User: The target is the ChsH2 rubredoxin-like zinc ribbon domain-containing protein from Nitrosotenuis.

Target sequence: MRFEDELKKGSFIVGRCPKCHITVWPPSDFCTKCFEKLEYSPITQPGVLIEWSSKEGKVFGIVEFEQTVRVIGALAGSPSFNVGQKMIIQECGYENSPIFLFYPDSS

Starting minibinder: QSSFFDAFLDYFEHFFPGEDADEIIEVLKQVKKVKNKEEAEQLKKQFKKLLKEFGIHNEYLELMFEHFIDKVLKEKEKQ

Predicted complex (target, then binder):
């Protein structure tokens, strides 16, 4: 599927409905609400850290993009994290599942 | 708690349709029923085994699952 190839290239692609303005992940061909053809485009805005934890030196959590898309991955680029802070995708990939590395949005 | 759990379930339903995802989803649903640490460790082992069977080498999925189980146990200790 196309979004898996884009993740391998470092691009996090979502579906966007031009009529309903909802964001769909994983992207489908058509909007589930109004059946308009979805437009595919990369996430460009920071996400919000919903939850995080650490174990054995590894830091991980859930980041929510565009108020609807929640993805799981590693956290890095800071000594500490706070729920609600803005996060960006530093790296992503796909190896039988999506892979994400999130850094704080330092802008 | 349920929004975190639901997001995790949706992840597996979207990426592993059909019977393959059913086994993972069943393990995730059993997390809500976990009563003690021994049951939690059994579910953690089952989840890890299923990920290996599907060829998934994403340790952060395992860590997140373990985190969720630990939260469920803590909530039950308050009751």
């Amino acid at each position: 599927m196309r979004f898996e190839d884009e993740l391998k290239k470092g691009s996090f692609i979502v579906g966007r409905c031009p009529k309903c303005h909802i964001t769909v992940w994983p992207p489908s061909d058509f909007c589930t609400k109004c059946f308009e053809k979805l437009e595919y485009s990369p996430i460009t805005q920071p996400g919000v850290l919903i939850e995080w934890s650490s174990k054995e030196g590894k830091v991980f959590g859930i980041v929510e993009f565009e108020q609807t898309v929640r993805v799981i991955g590693a956290l890095a680029g800071s000594p500490s994290f706070n729920v609600g802070q803005k996060m960006i995708i530093q790296e992503c990939g796909y190896e039988n599942s999506p892979i994400f590395l999130f850094y704080p949005d330092s802008s | 708690q349920s929004s975190f759990f639901d997001a995790f379930l949706d992840y597996f339903e979207h990426f592993f349709p059909g019977e393959d995802a059913d086994e993972i989803i069943e393990v995730l649903k059993q997390v809500k029923k976990v009563k003690n640490k021994e049951e939690a460790e059994q579910l953690k082992k089952q989840f890890k085994k299923l990920l290996k069977e599907f060829g998934i080498h994403n340790e952060y999925l395992e860590l997140m699952f373990e985190h969720f189980i630990d939260k469920v146990l803590k909530e039950k200790e308050k009751q």

All structures and binding changes here are computed predictions, not measurements.

The first step is F8W/H67I. Binder F8 rests on target I72, while binder H67 hydrogen-bonds to target E51 and touches S53 and F60. Does predicted binding get worse or better?

Reply: Far worse, most likely. The variant has no reliably placed pose, so its contacts are unknown. Tryptophan adds bulk and isoleucine cannot make histidine's hydrogen bond, so either could be responsible. The start remains the running best.

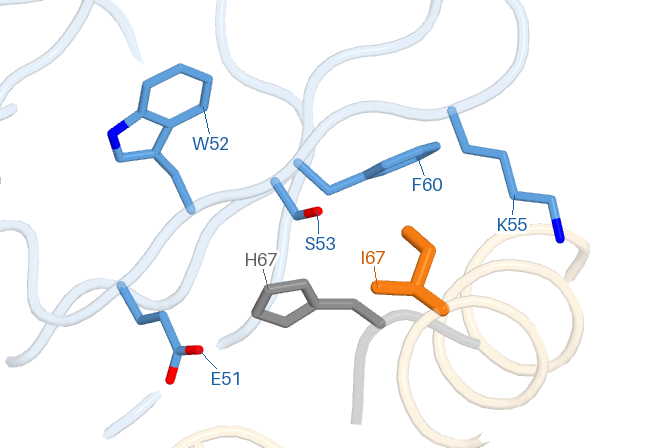
H67I near target E51, S53 and F60, with the old side chain gray, the new one orange and target residues blue. In every panel, a dashed line is a polar contact in that particular model; a bond that most other predictions lack is treated as absent in the text.

User: F8K/L63W changes the same phenylalanine and binder L63, which lies against target K55, K58 and F60. Would it be worth keeping?

Reply: No, predicted binding declines sharply, again without a trustworthy pose. A charged lysine may suit nonpolar target I72 poorly, or tryptophan may crowd the leucine's site.

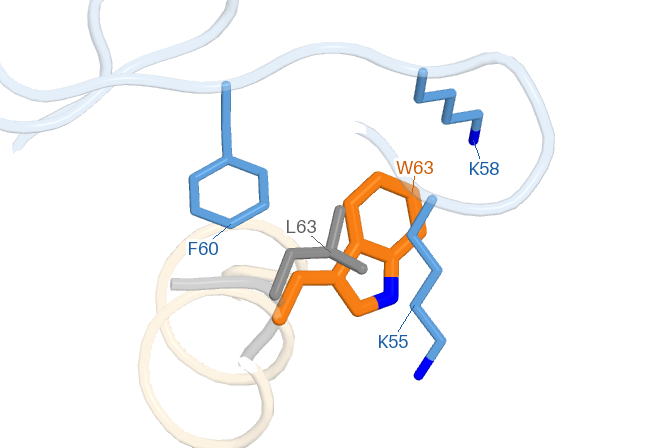
L63W beside target K55, K58 and F60.

User: Binder S3, in the first helix, only grazes target R70. Tag S3P as better, worse or a tie.

Reply: Better, as predicted, so S3P joins the running best. Proline settles against target I50, and binder F4 gains target F60, G61 and I72, although binder N58 loses its hydrogen bond to the backbone of target P98. Proline's nonpolar ring often suits the start of a helix, and may help seat its neighbour here.

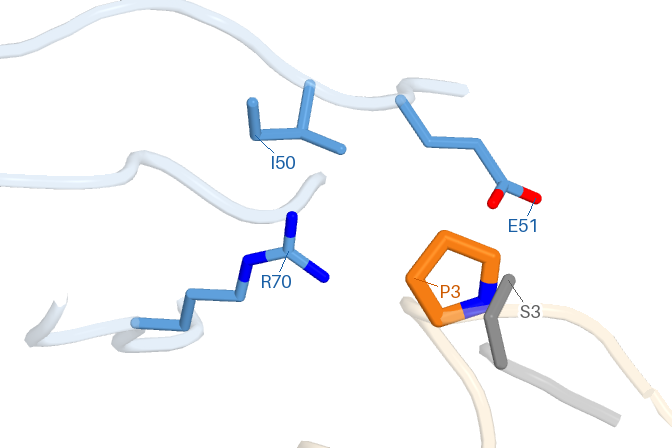
S3P near target I50, E51 and R70, with the old binder laid onto the new pose.

User: Binder F4 now touches target E51, F60, G61, I62 and I72, and binder E59 forms a salt bridge with target K58. If the running best acquires F4Y/E59R, which way would binding move?

Reply: Downward, in the prediction. The tyrosine touches only target I50 and E51, and binder P3 loses I50. The arginine bridges to target E56 while still lying against K58. A hydroxyl may fit the largely nonpolar patch poorly, but the charge reversal could also contribute.

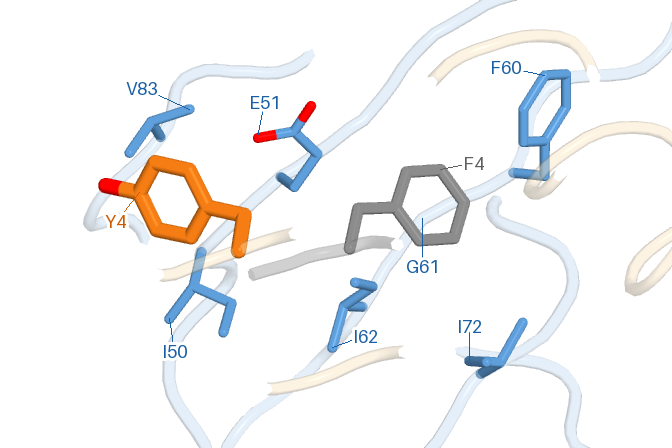
F4Y among target I50, E51, F60, I62 and I72.

User: Binder I56, in a loop, has no steady target contact, and D70, in the fourth helix, pairs with target K55. Will I56M/D70S let the binder engage more strongly?

Reply: No, it is expected to engage far less strongly. Methionine merely brushes target N96 and S97, and serine makes no lasting contact. Losing the salt bridge is a plausible cause, though binder F4 also slips off target F60 and G61.

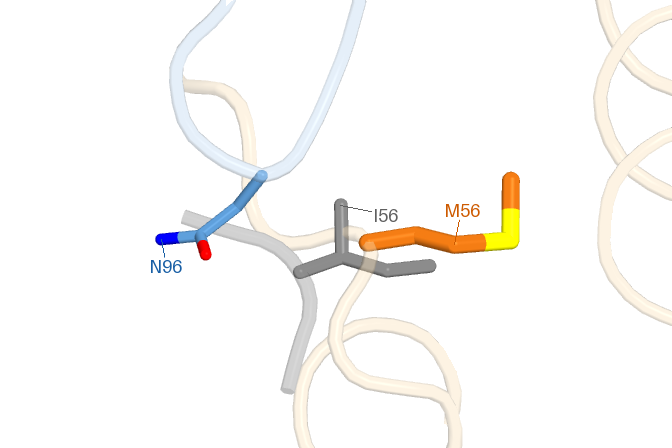
I56M near target N96, with the old binder laid onto the new pose.

User: F4I/F15Y changes binder F4 again, along with F15, which nestles among target F3, W25, P26 and P98. Does binding get worse or better?

Reply: Most likely neither, by the prediction, so the running best stays. Isoleucine keeps target E51 and I62, while tyrosine meets target F3, E4 and Y94. A nonpolar residue at binder position 4 and a large aromatic at 15 may suffice, or opposing effects may cancel.

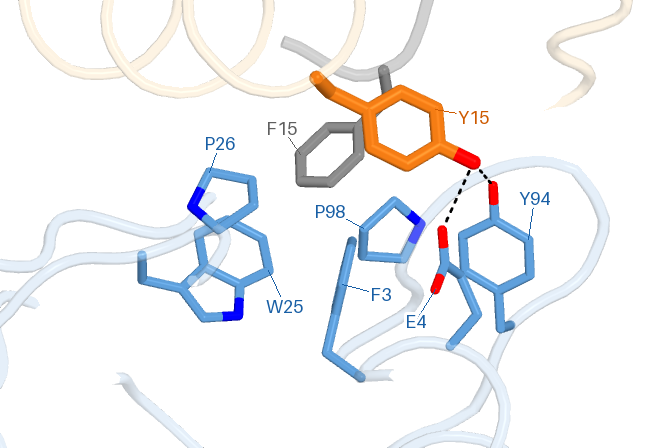
F15Y among target F3, E4, W25, P26, Y94 and P98.

User: Binder H14 leans on target P26, and binder L63 on target K55, E56 and K58. Would H14G/L63E be worth keeping?

Reply: No, modelled binding falls steeply. Glycine hardly reaches P26, and the pose shifts. Glutamate touches target F60 and forms a salt bridge with K55, but binder F4 loses target F60, G61 and I72. Glycine may loosen the first helix, or the new charge may pull the binder out of position.

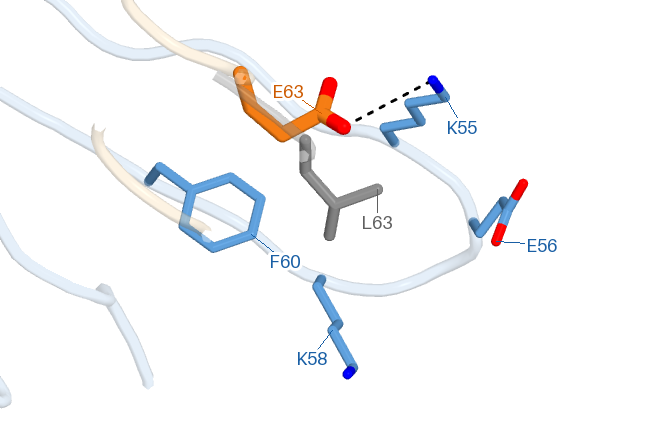
L63E beside target K55, E56, K58 and F60.

User: Binder Y11 touches target I72 and hydrogen-bonds to S97 and the P98 backbone. Binder F15 still sits by target W25 and P26. Tag Y11F/F15N as better, worse or a tie.

Reply: Worse, as computed. Phenylalanine retains only packing against target P98, and asparagine just skims target F3, P26 and P98. The cost could come from the missing hydrogen bonds, from removing a large ring from a nonpolar patch, or from both.

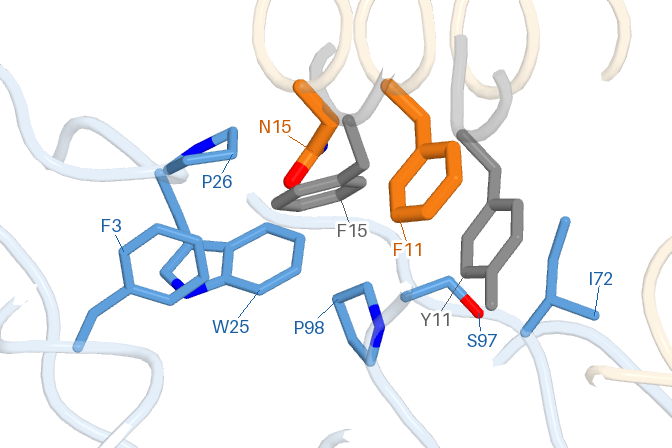
Y11F/F15N with target F3, W25, P26, I72, S97 and P98.

User: Y11H/F16L replaces that same tyrosine and binder F16, a loop residue resting on target S97. If the running best acquires it, which way would binding move?

Reply: Upward, according to the prediction, making S3P/Y11H/F16L the running best. Histidine keeps target I72, S97 and P98, including the S97 hydrogen bond, while leucine lightly touches target N96. Binder F15 gains target S97, and the backbone of binder F54 hydrogen-bonds to N96. The smaller side chains may let this target loop fit more closely, but neither earns the credit alone.

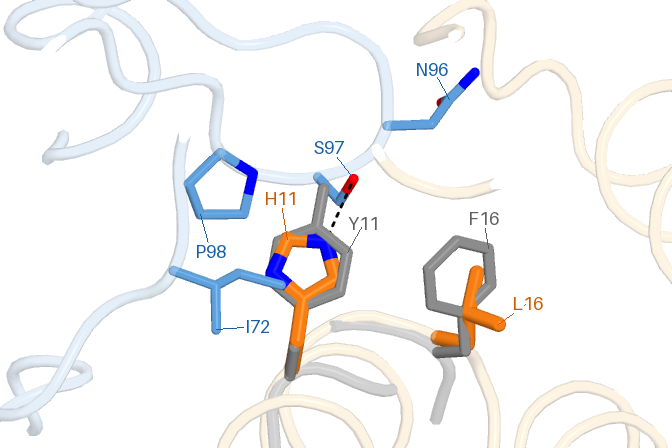
Y11H/F16L with target I72, N96, S97 and P98.

User: Binder M64, in the fourth helix, contacts target F60, I72 and G73. Will M64A let the binder engage more strongly?

Reply: No, predicted binding is far weaker. Alanine reaches only F60, and binder F4 and H11 both lose target I72. Methionine's long, flexible side chain probably fills nonpolar space over the target's strands that a methyl group cannot.

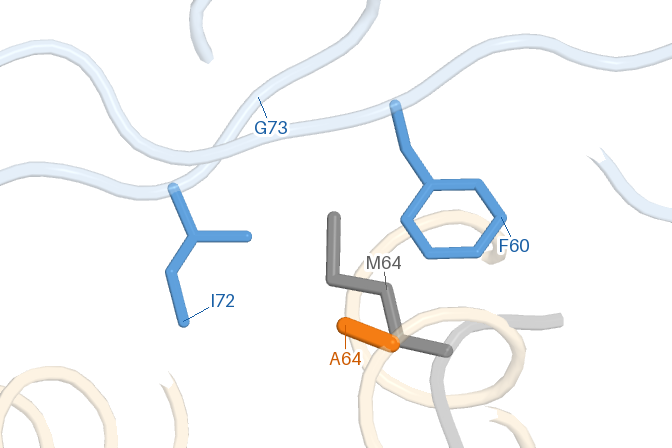
M64A against target F60, I72 and G73.

User: F15H/M64A combines that replacement with one at binder F15, now touching target F3, W25, P26, S97 and P98. Is binding worse or better than with the running best?

Reply: Far worse, in the prediction. Histidine keeps only target P98, and alanine only target F60. Both nonpolar patches lose cover, but M64A is so damaging alone that the histidine's share is unclear.

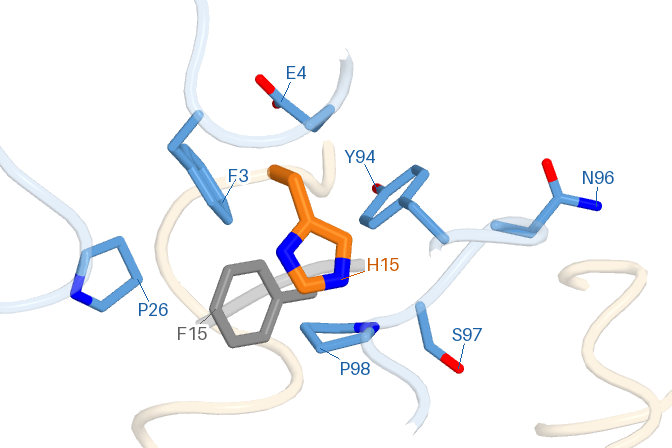
F15H near target F3, P26, S97 and P98.

User: Binder K35 sits in a loop with no steady target contact. Would K35A be worth keeping?

Reply: Not especially; computed binding barely changes, and it is not carried forward. Alanine makes no lasting contact either, which probably explains the tie.

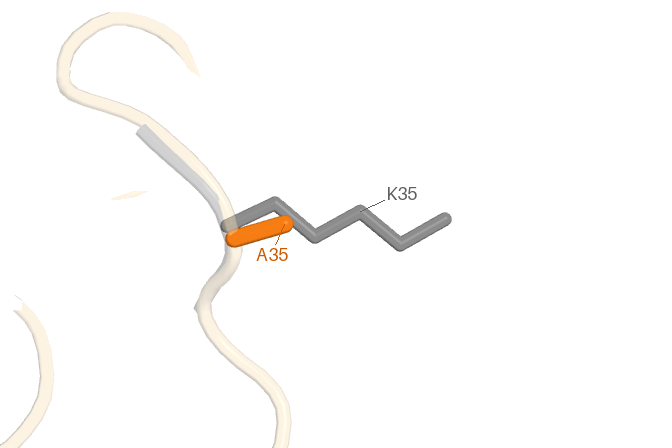
K35A, with no target residue close enough to draw.

User: Binder Y60, in the fourth helix, lies against target K58, F60 and A74. Tag Y60P as better, worse or a tie.

Reply: Worse, as modelled. Proline touches target G73 and A74 but gives up K58 and F60, and binder F4 loses much of its packing. Proline lacks the aromatic ring's reach and may also disturb the local backbone.

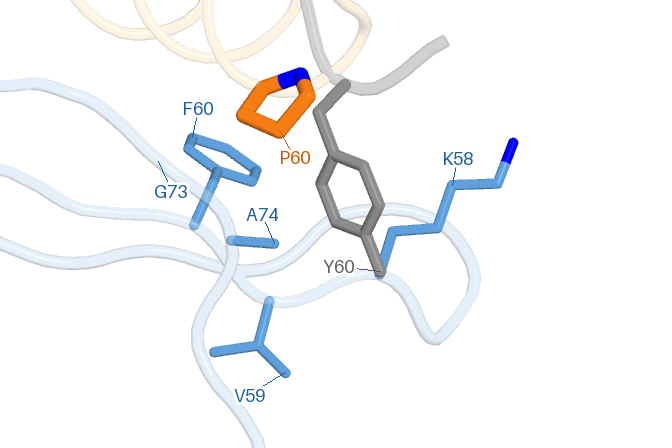
Y60P near target K58, F60, G73 and A74.

User: In the running best, binder F8 only grazes target I72. With F8L, which way would binding move?

Reply: Downward is the prediction. Leucine also grazes I72, so its own contacts don't explain the decline. Binder F4 loses target I72 while gaining W52 and S53, and binder H11 loses target P98, suggesting that the phenylalanine helps position its neighbours.

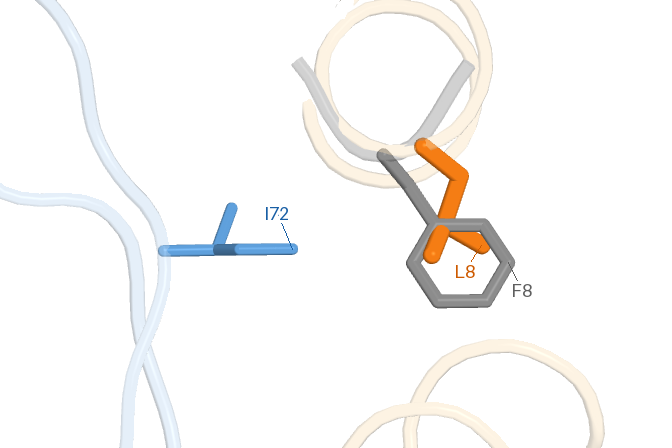
F8L beside target I72.

User: Binder K52, in the third helix, has no persistent target contact. Will K52E let the binder engage more strongly?

Reply: No, it is expected to engage about as strongly, and the running best stays. Glutamate also finds no partner on the target, so the charge here seems to matter little.

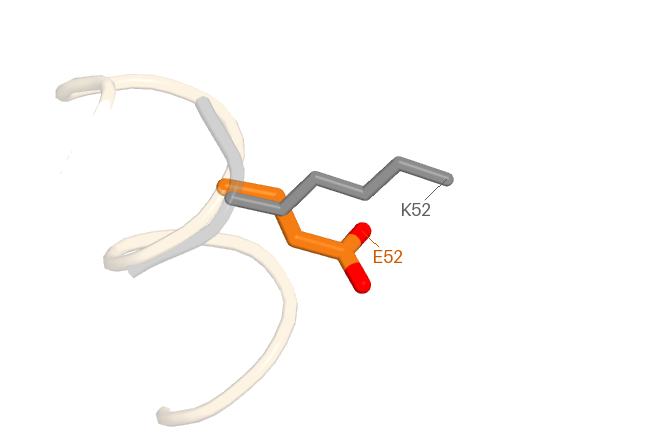
K52E, with no target residue close enough to draw.

User: Binder E62 has no steady target contact, while binder D70 forms a salt bridge with target K55. Does binding get worse or better with E62I/D70E?

Reply: Worse, by the prediction. Neither new side chain holds a target contact, and binder F4 loses target F60, G61 and I72. Glutamate keeps the charge but loses the bridge, so length may matter, although the isoleucine could contribute too.

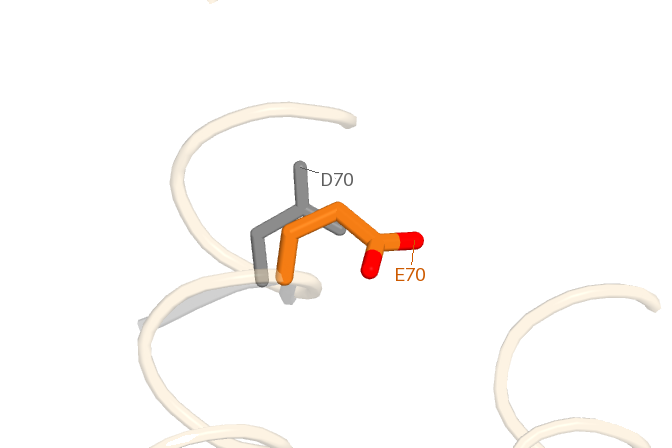
D70E, with the old binder laid onto the new pose and no target residue close enough to draw.

User: Which design is best overall, and what does this target want from a binder?

Reply: The best is S3P/Y11H/F16L, with a confidently modelled interface and far better predicted binding than the start.

Its sequence: QSPFFDAFLDHFEHFLPGEDADEIIEVLKQVKKVKNKEEAEQLKKQFKKLLKEFGIHNEYLELMFEHFIDKVLKEKEKQ

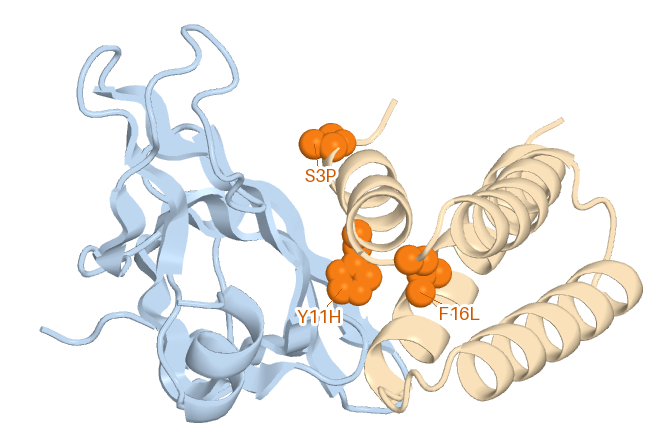
The whole final complex, with the target pale blue, the binder pale orange and side chains that differ from the start as orange spheres.

The predictions favor nonpolar cover over the target's strands: binder P3 on target I50, binder F4 and the long M64 around target F60 and I72, and the binder's aromatic Y60 beside target A74. Binder F8 appears to support this arrangement despite little direct contact.

At the target's loops, they favor a large aromatic at binder position 15, a ring at 11 that can hydrogen-bond to target S97, and binder H14 against target P26. Binder H11 paired with L16 does best. Along the fourth helix, they favor keeping nonpolar L63, H67 with its hydrogen bond to target S53, and acidic E59 and D70 opposite target K58 and K55. These preferences come from paired replacements, so they are less certain.

The predictions argue against shortening binder M64 to alanine, putting proline at 60 or replacing F8 with leucine. Variants that gain a salt bridge while losing nonpolar packing also fare worse, and the charge changes at binder K35 and K52, away from the interface, offer no predicted gain.